Biochemist: This site on EFM7, a protein N-terminal and lysine methyltransferase from Sordariomycetes, is mostly loops, with greasy side chains scattered among charged ones. How does a helical minibinder cover the former while accommodating the latter?

The target sequence is MEPDTAGFFEEPDDYYPPSPPPTSQVYTLQSGKTITLHLVGHSPLEAHHLWNGSRIISKYFETHPSEVQDRTVLELGAGAGLPSIVCSILGAEKVVVTDFPDPDLVVNMKKNILGCELLKGADGESEDSPIIADGYVWGADPTHLLAHLKPIKRDRFDVLILADLLFRHSEHRNMISTIEATMSRNKTSTAFVCFTSYRPWLQHKDLSFFDLARERGFLVEKILEEKMDKAMFENDPGDEEVRKTVTGFTLRWPEEKCI

The starting binder is GYSVLIKFRKFADRRFGQEKLDILLDNYTFDELNELANLVKNASSSVKKKYRKKLNEARKNGKDQFLVLIEMLSELTGIDFDELREKLRRR

In silico complex, binder last:
Amino acid sequence: MEPDTAGFFEEPDDYYPPSPPPTSQVYTLQSGKTITLHLVGHSPLEAHHLWNGSRIISKYFETHPSEVQDRTVLELGAGAGLPSIVCSILGAEKVVVTDFPDPDLVVNMKKNILGCELLKGADGESEDSPIIADGYVWGADPTHLLAHLKPIKRDRFDVLILADLLFRHSEHRNMISTIEATMSRNKTSTAFVCFTSYRPWLQHKDLSFFDLARERGFLVEKILEEKMDKAMFENDPGDEEVRKTVTGFTLRWPEEKCI
Amino acid sequence: GYSVLIKFRKFADRRFGQEKLDILLDNYTFDELNELANLVKNASSSVKKKYRKKLNEARKNGKDQFLVLIEMLSELTGIDFDELREKLRRR
């Protein structure tokens, strides 16, 4: 049946098979303690996987906790929210973890925050929660994200996290615009960009993000390269050495743009 | 809002599959896709009826439903069909 009163995009719910069930994965901190991360069953935005970039940047912060301790943190395109949860465990002053404003994604991030025993009383939404999940579209007005910092009297974020986002080539300018609009204007403020080129024949497009960042005046530095034991998707095409390598970069303001 | 884009993405994923949705995401920002989704939503009743019928016929006959979407977008945007098809070709 094709309902004329429903929108063009709506079809009866029973016409399609049900979505796959949610899954979970465990991340083991350097301390040996564990975090259980719930993953949505299917996401058109690929949020149903725990991507290697998230694992590796989380490990980096665990070995460099001063990068996040007592600082404000914004994560873009967070999926399950692992790096954000780790930053909060490590003592970040306030974490705002975001993904596309699909209720399924935001609810799942809150579930992971609420279920984390290592986060003392955090619910992921209350003003006094050390970590808040929210929806955000890259390049859009970030006023509602910045508003979460008002109770702690901070204006912008000291640390930004972009984990495994560079495959969205059409969004690169929007990601950089978000960094410009939300990152604190001081010498130590840092956007961490950590990723694998899962389509190696398009690696040059992933890397062009950094050309755009330099055009916008950011100082770009490579800070890590880690080779995993195997590619995340063993049967995917393309150079396996590329598909199993995680790289991390920082973007920082040049001194003349700091306040 | 993005409620229209959320509906469009679910529709596209279900009708065309993730590979075709990724082609759209590779070529358009979320704001641009939201604009395209709103063009489809706000299309005239006759245009919607025409393309709903074409989508259903393509599904029934095992034809490429994604090409039907490209036809609809071509009509709504005025961009040439072959130009739009080439833009949205698998890489």

Structural biologist: We can compare mutated binders, step by step, with the best design so far, the reference. Every structure here is modeled, so each effect on binding is a prediction rather than a measurement.

Biochemist: Does the binder bind better with Phe8→Lys/Ala37→Trp?

Structural biologist: No, it is predicted to be far worse, with no reliable pose. In the reference, binder Phe8 in helix 1 and Ala37 in helix 3 both touch target Phe9. A charge and a bulky ring may each disrupt that nonpolar fit.

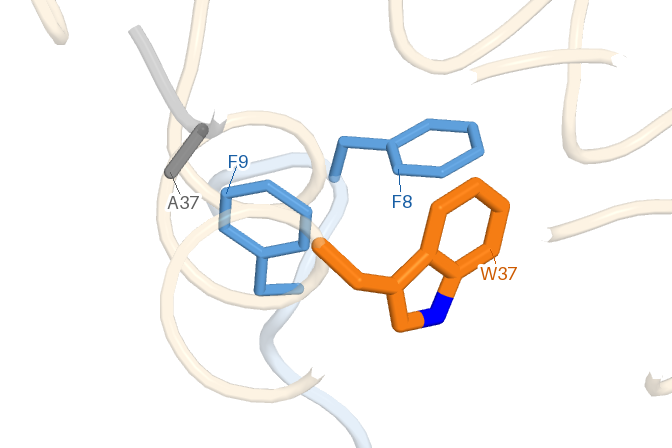
Ala37→Trp overlaid on the earlier pose near target Phe8 and Phe9, with the old side chain gray, the new one orange and target residues blue. Here and below, any dashes link polar atoms that lie close in one sampled model; the text counts only contacts that most of the models share.

Biochemist: If we swap in Arg14→Lys/Tyr28→His, does the binder hold on any differently?

Structural biologist: Yes, its predicted hold weakens. Binder Lys14 in helix 1 keeps arginine's contact with target Tyr16 and adds a hydrogen bond to Ser19. The binder's loop residue 28 retains its backbone hydrogen bond to target Ser170. These contacts don't explain the decline.

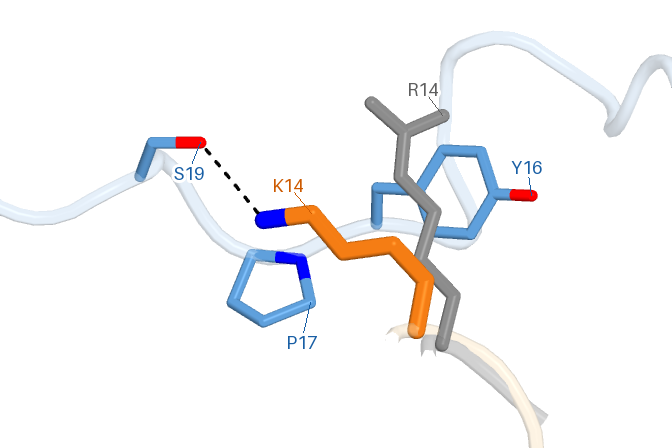
Arg14→Lys beside target Tyr16, Pro17 and Ser19.

Biochemist: Would Lys48→Arg/Arg59→Lys tighten or loosen the grip?

Structural biologist: Neither, likely. In binder helix 4, Arg48 stays against target Phe8 and gains a salt bridge to Asp4. Binder Lys59 still touches target Tyr15 but loses arginine's hydrogen bonds to Tyr15 and Tyr16. Gain and loss may cancel, and the starting design remains the reference.

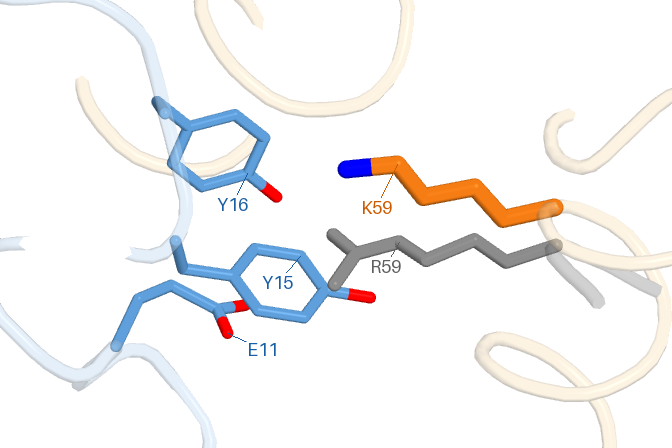
Arg59→Lys near target Glu11, Tyr15 and Tyr16.

Biochemist: Were the binder to carry Leu25→Phe/Tyr51→Leu/Glu83→Gly, how would it fare?

Structural biologist: Likely far worse than the reference. In binder helix 2, Phe25 keeps leucine's contact with target Leu45 but loses Arg168, as does the salt bridge from binder Asp22. Binder Leu51 meets target Phe8, which tyrosine only grazed. Position 83 makes no lasting target contact, though glycine could destabilize the binder's helix 6. No single cause is isolated.

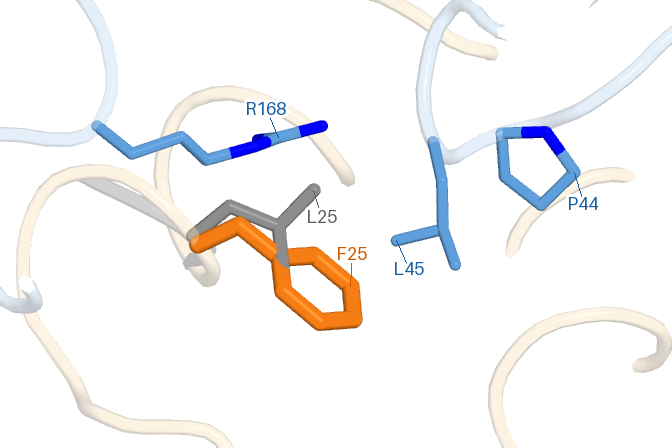
Leu25→Phe near target Pro44, Leu45 and Arg168.

Biochemist: Would Phe8→Ala/Met72→Arg be preferred over the reference?

Structural biologist: No, the reference is predicted to bind far better, and the variant has no dependable placement. Alanine removes the binder ring lying against target Phe9, while arginine puts a charge in helix 5 where methionine touches target Phe8. Both plausibly spoil the hydrophobic seat for these target rings.

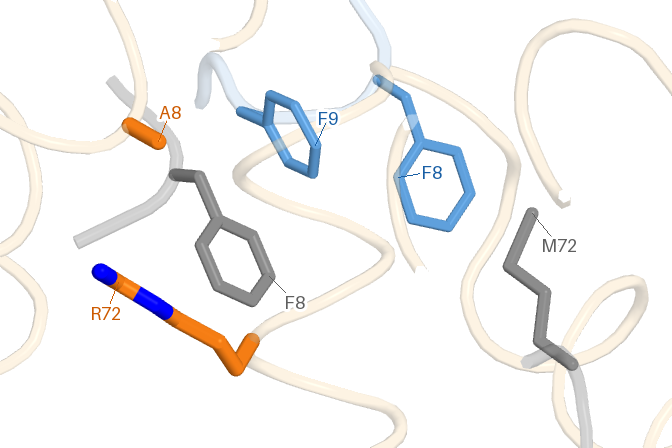
Phe8→Ala/Met72→Arg overlaid on the earlier pose beside target Phe8 and Phe9.

Biochemist: Does Lys10→Pro/Arg52→Gln improve binding?

Structural biologist: No, the prediction is far worse, and the pose is uncertain. Binder Lys10 only brushes target Asp104, but proline could distort helix 1. Binder Arg52 in helix 4 lies against target Phe8, hydrogen-bonds to its backbone and pairs with Glu11. Shorter, neutral glutamine can't supply that salt bridge. Either change could be responsible.

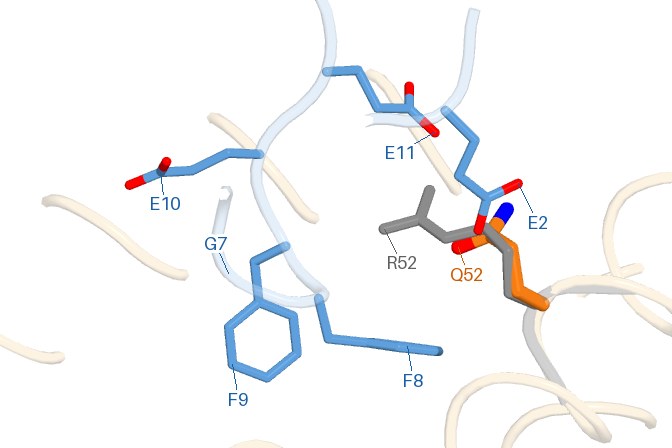
Arg52→Gln overlaid on the earlier pose near target Gly7, Phe8 and Glu11.

Biochemist: With Tyr2→Gln/Asp26→Gly, does the hold change?

Structural biologist: Yes, it is expected to be far weaker, with no trustworthy pose. Binder Tyr2, in the N-terminal loop, covers target Phe100 and Val137, and Asp26 in helix 2 pairs with target Arg199. Giving up both an aromatic surface and a charge pair may be too costly.

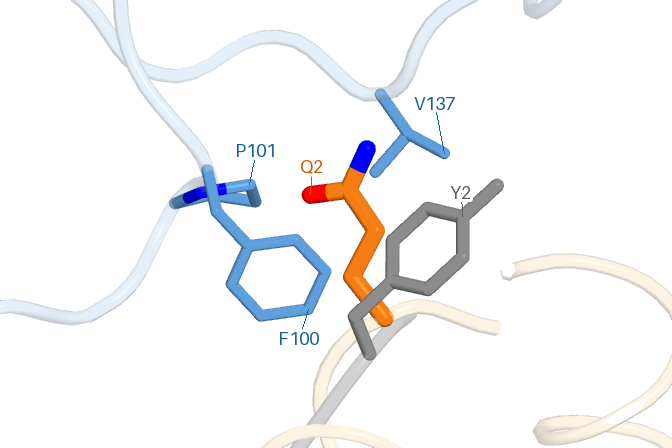
Tyr2→Gln near target Phe100, Pro101 and Val137.

Biochemist: Would Phe11→Gln/Arg52→Ala/Arg59→Leu tighten or loosen the grip?

Structural biologist: Loosen it greatly, by prediction, leaving no convincing pose. Binder Phe11 in helix 1 normally touches target Phe8, Phe9 and Glu11. Its ring goes, along with the side chains that bond to target Phe8, Glu11, Tyr15 and Tyr16. Both variants lacking binder Arg52 fare badly, which suggests it matters, though neither changes it alone.

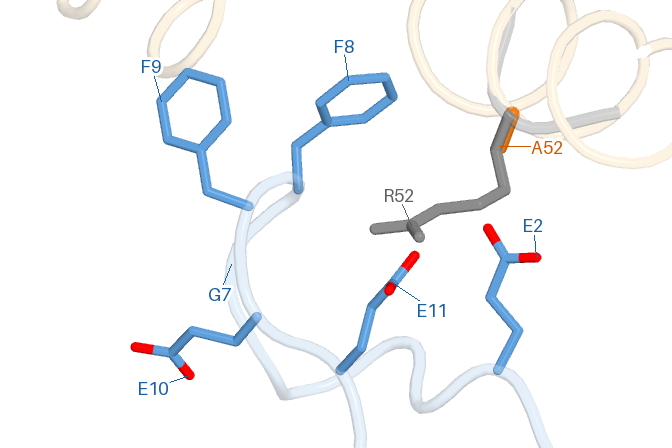
Arg52→Ala overlaid on the earlier pose near target Gly7, Phe8 and Glu11.

Biochemist: How would a binder carrying Phe30→Gln/Arg91→Gln fare?

Structural biologist: Likely better, so it becomes the reference. In binder helix 3, Gln30 keeps target Phe100, Val137 and the backbone hydrogen bond to Glu171, but gives up Leu45 and Trp138. At the binder's C-terminus, Gln91 removes a positive charge near target Lys205. Binder Lys10 and Asp26 also gain salt bridges to target Asp102 and Arg168, respectively. Relieved repulsion may outweigh lost packing, but the mutations aren't separated.

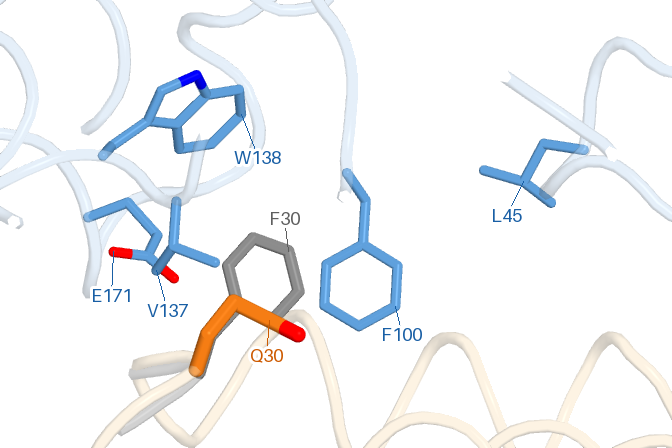
Phe30→Gln among target Leu45, Phe100, Val137, Trp138 and Glu171.

Biochemist: Would Tyr2→Gln/Gln30→Phe be preferred over this reference?

Structural biologist: No, the reference is computed to bind far better. Binder Phe30 recovers target Leu45 and Trp138, and Gln2 touches Phe100 and Pro101 as well as tyrosine's partner, Val137. Binder Asp26 loses its bridge to target Arg168, but the contacts hardly explain such a drop. Both variants with Gln2 fare badly, so I suspect the missing tyrosine ring.

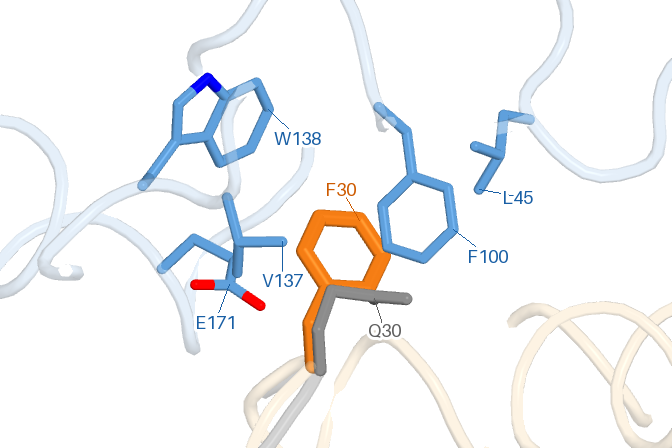
Gln30→Phe among target Leu45, Phe100, Val137, Trp138 and Glu171.

Biochemist: Does the binder do better with Arg9→Met/Leu25→Phe/Gln30→Phe?

Structural biologist: Yes, it is predicted to bind better, and this is the new reference. In binder helix 1, Arg9 touched target Phe100, whereas Met9 also reaches Pro44 and Leu45. Binder Phe25 adds target Leu45 to its Arg168 contact, and Phe30 regains Leu45 and Trp138. Three nonpolar side chains now surround target Leu45, which plausibly suits it better than a nearby charge. Phe25 and Phe30 each appeared in much poorer variants, so their company seems to matter.

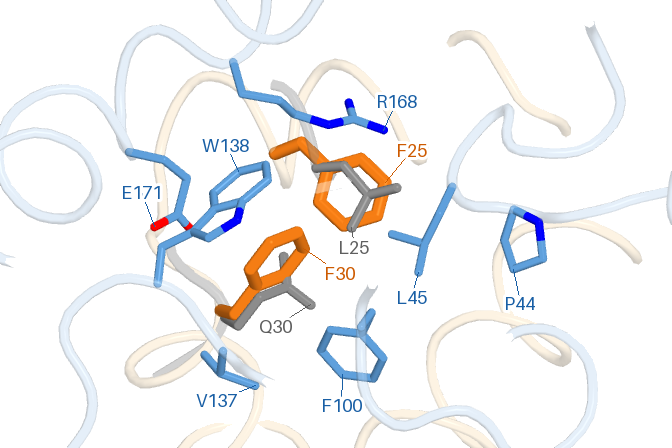
Gln30→Phe/Leu25→Phe near target Leu45, Phe100, Trp138 and Arg168.

Biochemist: If we swap in Phe11→Trp/Asp13→Ser/Asp22→Asn, is the hold any different?

Structural biologist: Not really, in the prediction. Binder Trp11 keeps phenylalanine's contacts and adds a hydrogen bond to target Glu11. Binder Ser13 retains the hydrogen bond to target His42 but loses packing there and at Pro44. Binder Asn22 turns repulsion from target Glu46 into a hydrogen bond, while surrendering the Arg168 salt bridge. These trades may balance, and the reference stays.

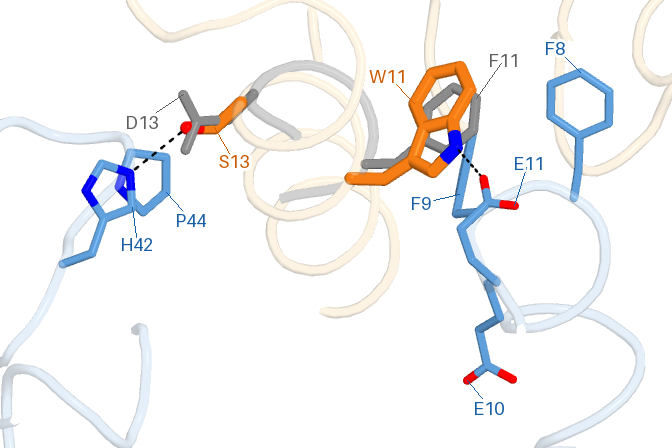
Phe11→Trp/Asp13→Ser near target Phe8, Phe9, Glu11, His42 and Pro44.

Biochemist: Would Phe11→Trp/Lys41→Ala tighten or loosen the grip?

Structural biologist: Probably neither. Binder Trp11 again hydrogen-bonds to target Glu11. In helix 3, Ala41 just grazes target Phe9, where lysine had no stable contact. The larger ring seems tolerated without evident benefit.

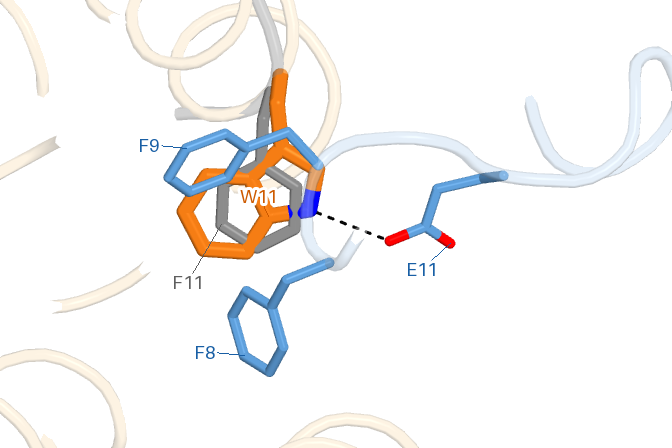
Phe11→Trp beside target Phe8, Phe9 and Glu11.

Biochemist: Were the binder to carry Val40→Ile/Lys41→Ala, how would it compare?

Structural biologist: Likely on par with the reference. In binder helix 3, Ile40 touches target Phe8 and Phe9 just as valine does, and Ala41 picks up target Thr5. Valine apparently covers those rings well enough already.

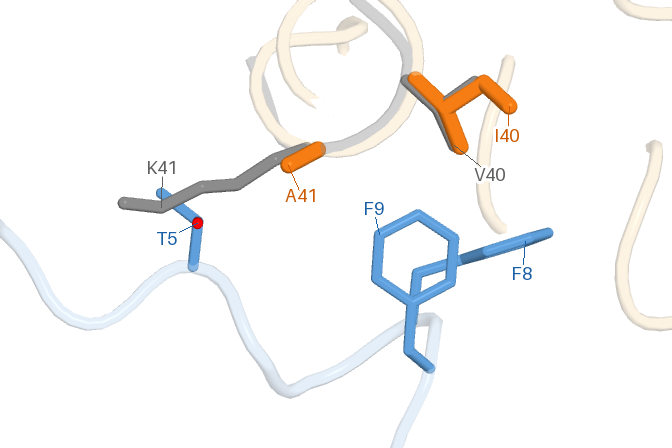
Val40→Ile/Lys41→Ala near target Thr5, Phe8 and Phe9.

Biochemist: Would Phe11→Arg/Arg15→Met/Gln91→Phe be preferred?

Structural biologist: No, neither design is predicted to bind better. Binder Arg11 loses target Phe8 but still touches Phe9, hydrogen-bonds to the backbone of Phe9 and Glu11, and pairs with target Asp13. Nearby, binder Met15 trades a salt bridge with target Glu11 for contact with Phe9. Binder Phe91 loses glutamine's hydrogen bond to target Lys205. Positions 11 and 15 seem to exchange polar and nonpolar roles.

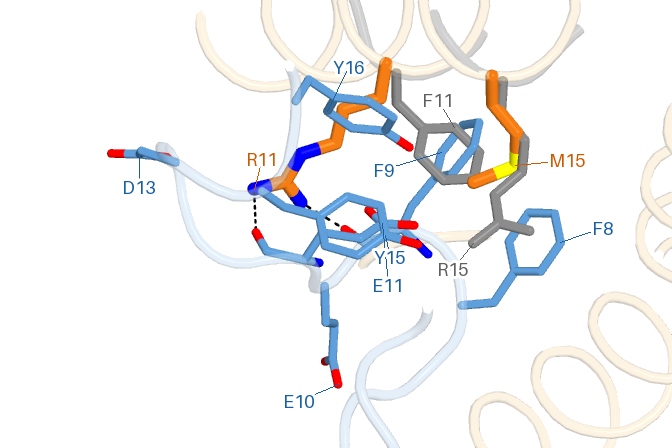
Phe11→Arg/Arg15→Met near target Phe8, Phe9, Glu11 and Asp13.

Biochemist: Which design comes out best overall?

Structural biologist: The one carrying Arg9→Met/Leu25→Phe/Arg91→Gln, with Phe30 restored. It has a confidently modeled interface and is predicted to bind far better than the start.

Its sequence is GYSVLIKFMKFADRRFGQEKLDILFDNYTFDELNELANLVKNASSSVKKKYRKKLNEARKNGKDQFLVLIEMLSELTGIDFDELREKLRRQ

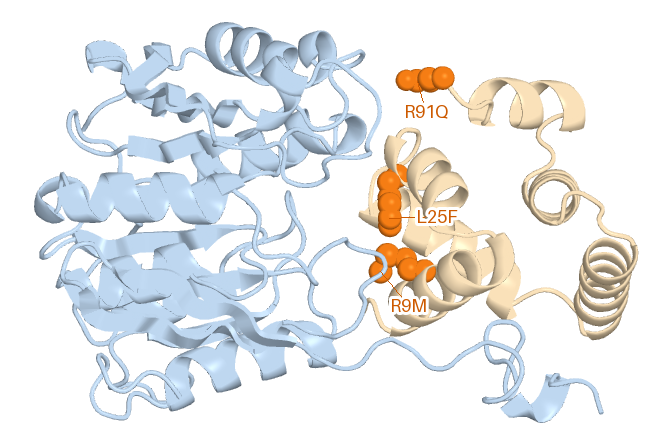
The final complex, with the target pale blue, the binder pale orange and side chains that differ from the start as orange spheres.

Biochemist: So what does this target want from a binder?

Structural biologist: The predictions favor covering two hydrophobic patches. Target Phe8 and Phe9 sit against binder Phe8, Ala37, Val40 and Met72, with Arg52 bonding to the target backbone alongside. The patch spanning target Pro44, Leu45, Phe100, Val137 and Trp138 suits aromatic side chains at binder positions 2, 25 and 30 together with methionine at 9, although glutamine can serve at 30.

Around these, the favored design pairs binder Lys10 with target Asp102 and Asp104, binder Asp22 and Asp26 with target Arg168 and Arg199, and neutral binder Gln91 with target Lys205. Binder positions 11 and 41 tolerate variety.

Since the mutations come in groups, the cautions are inferences. The predictions argue against charge or mismatched size in the seat for target Phe8 and Phe9, against losing binder Tyr2 or Arg52, and against proline or glycine within the binder's helices.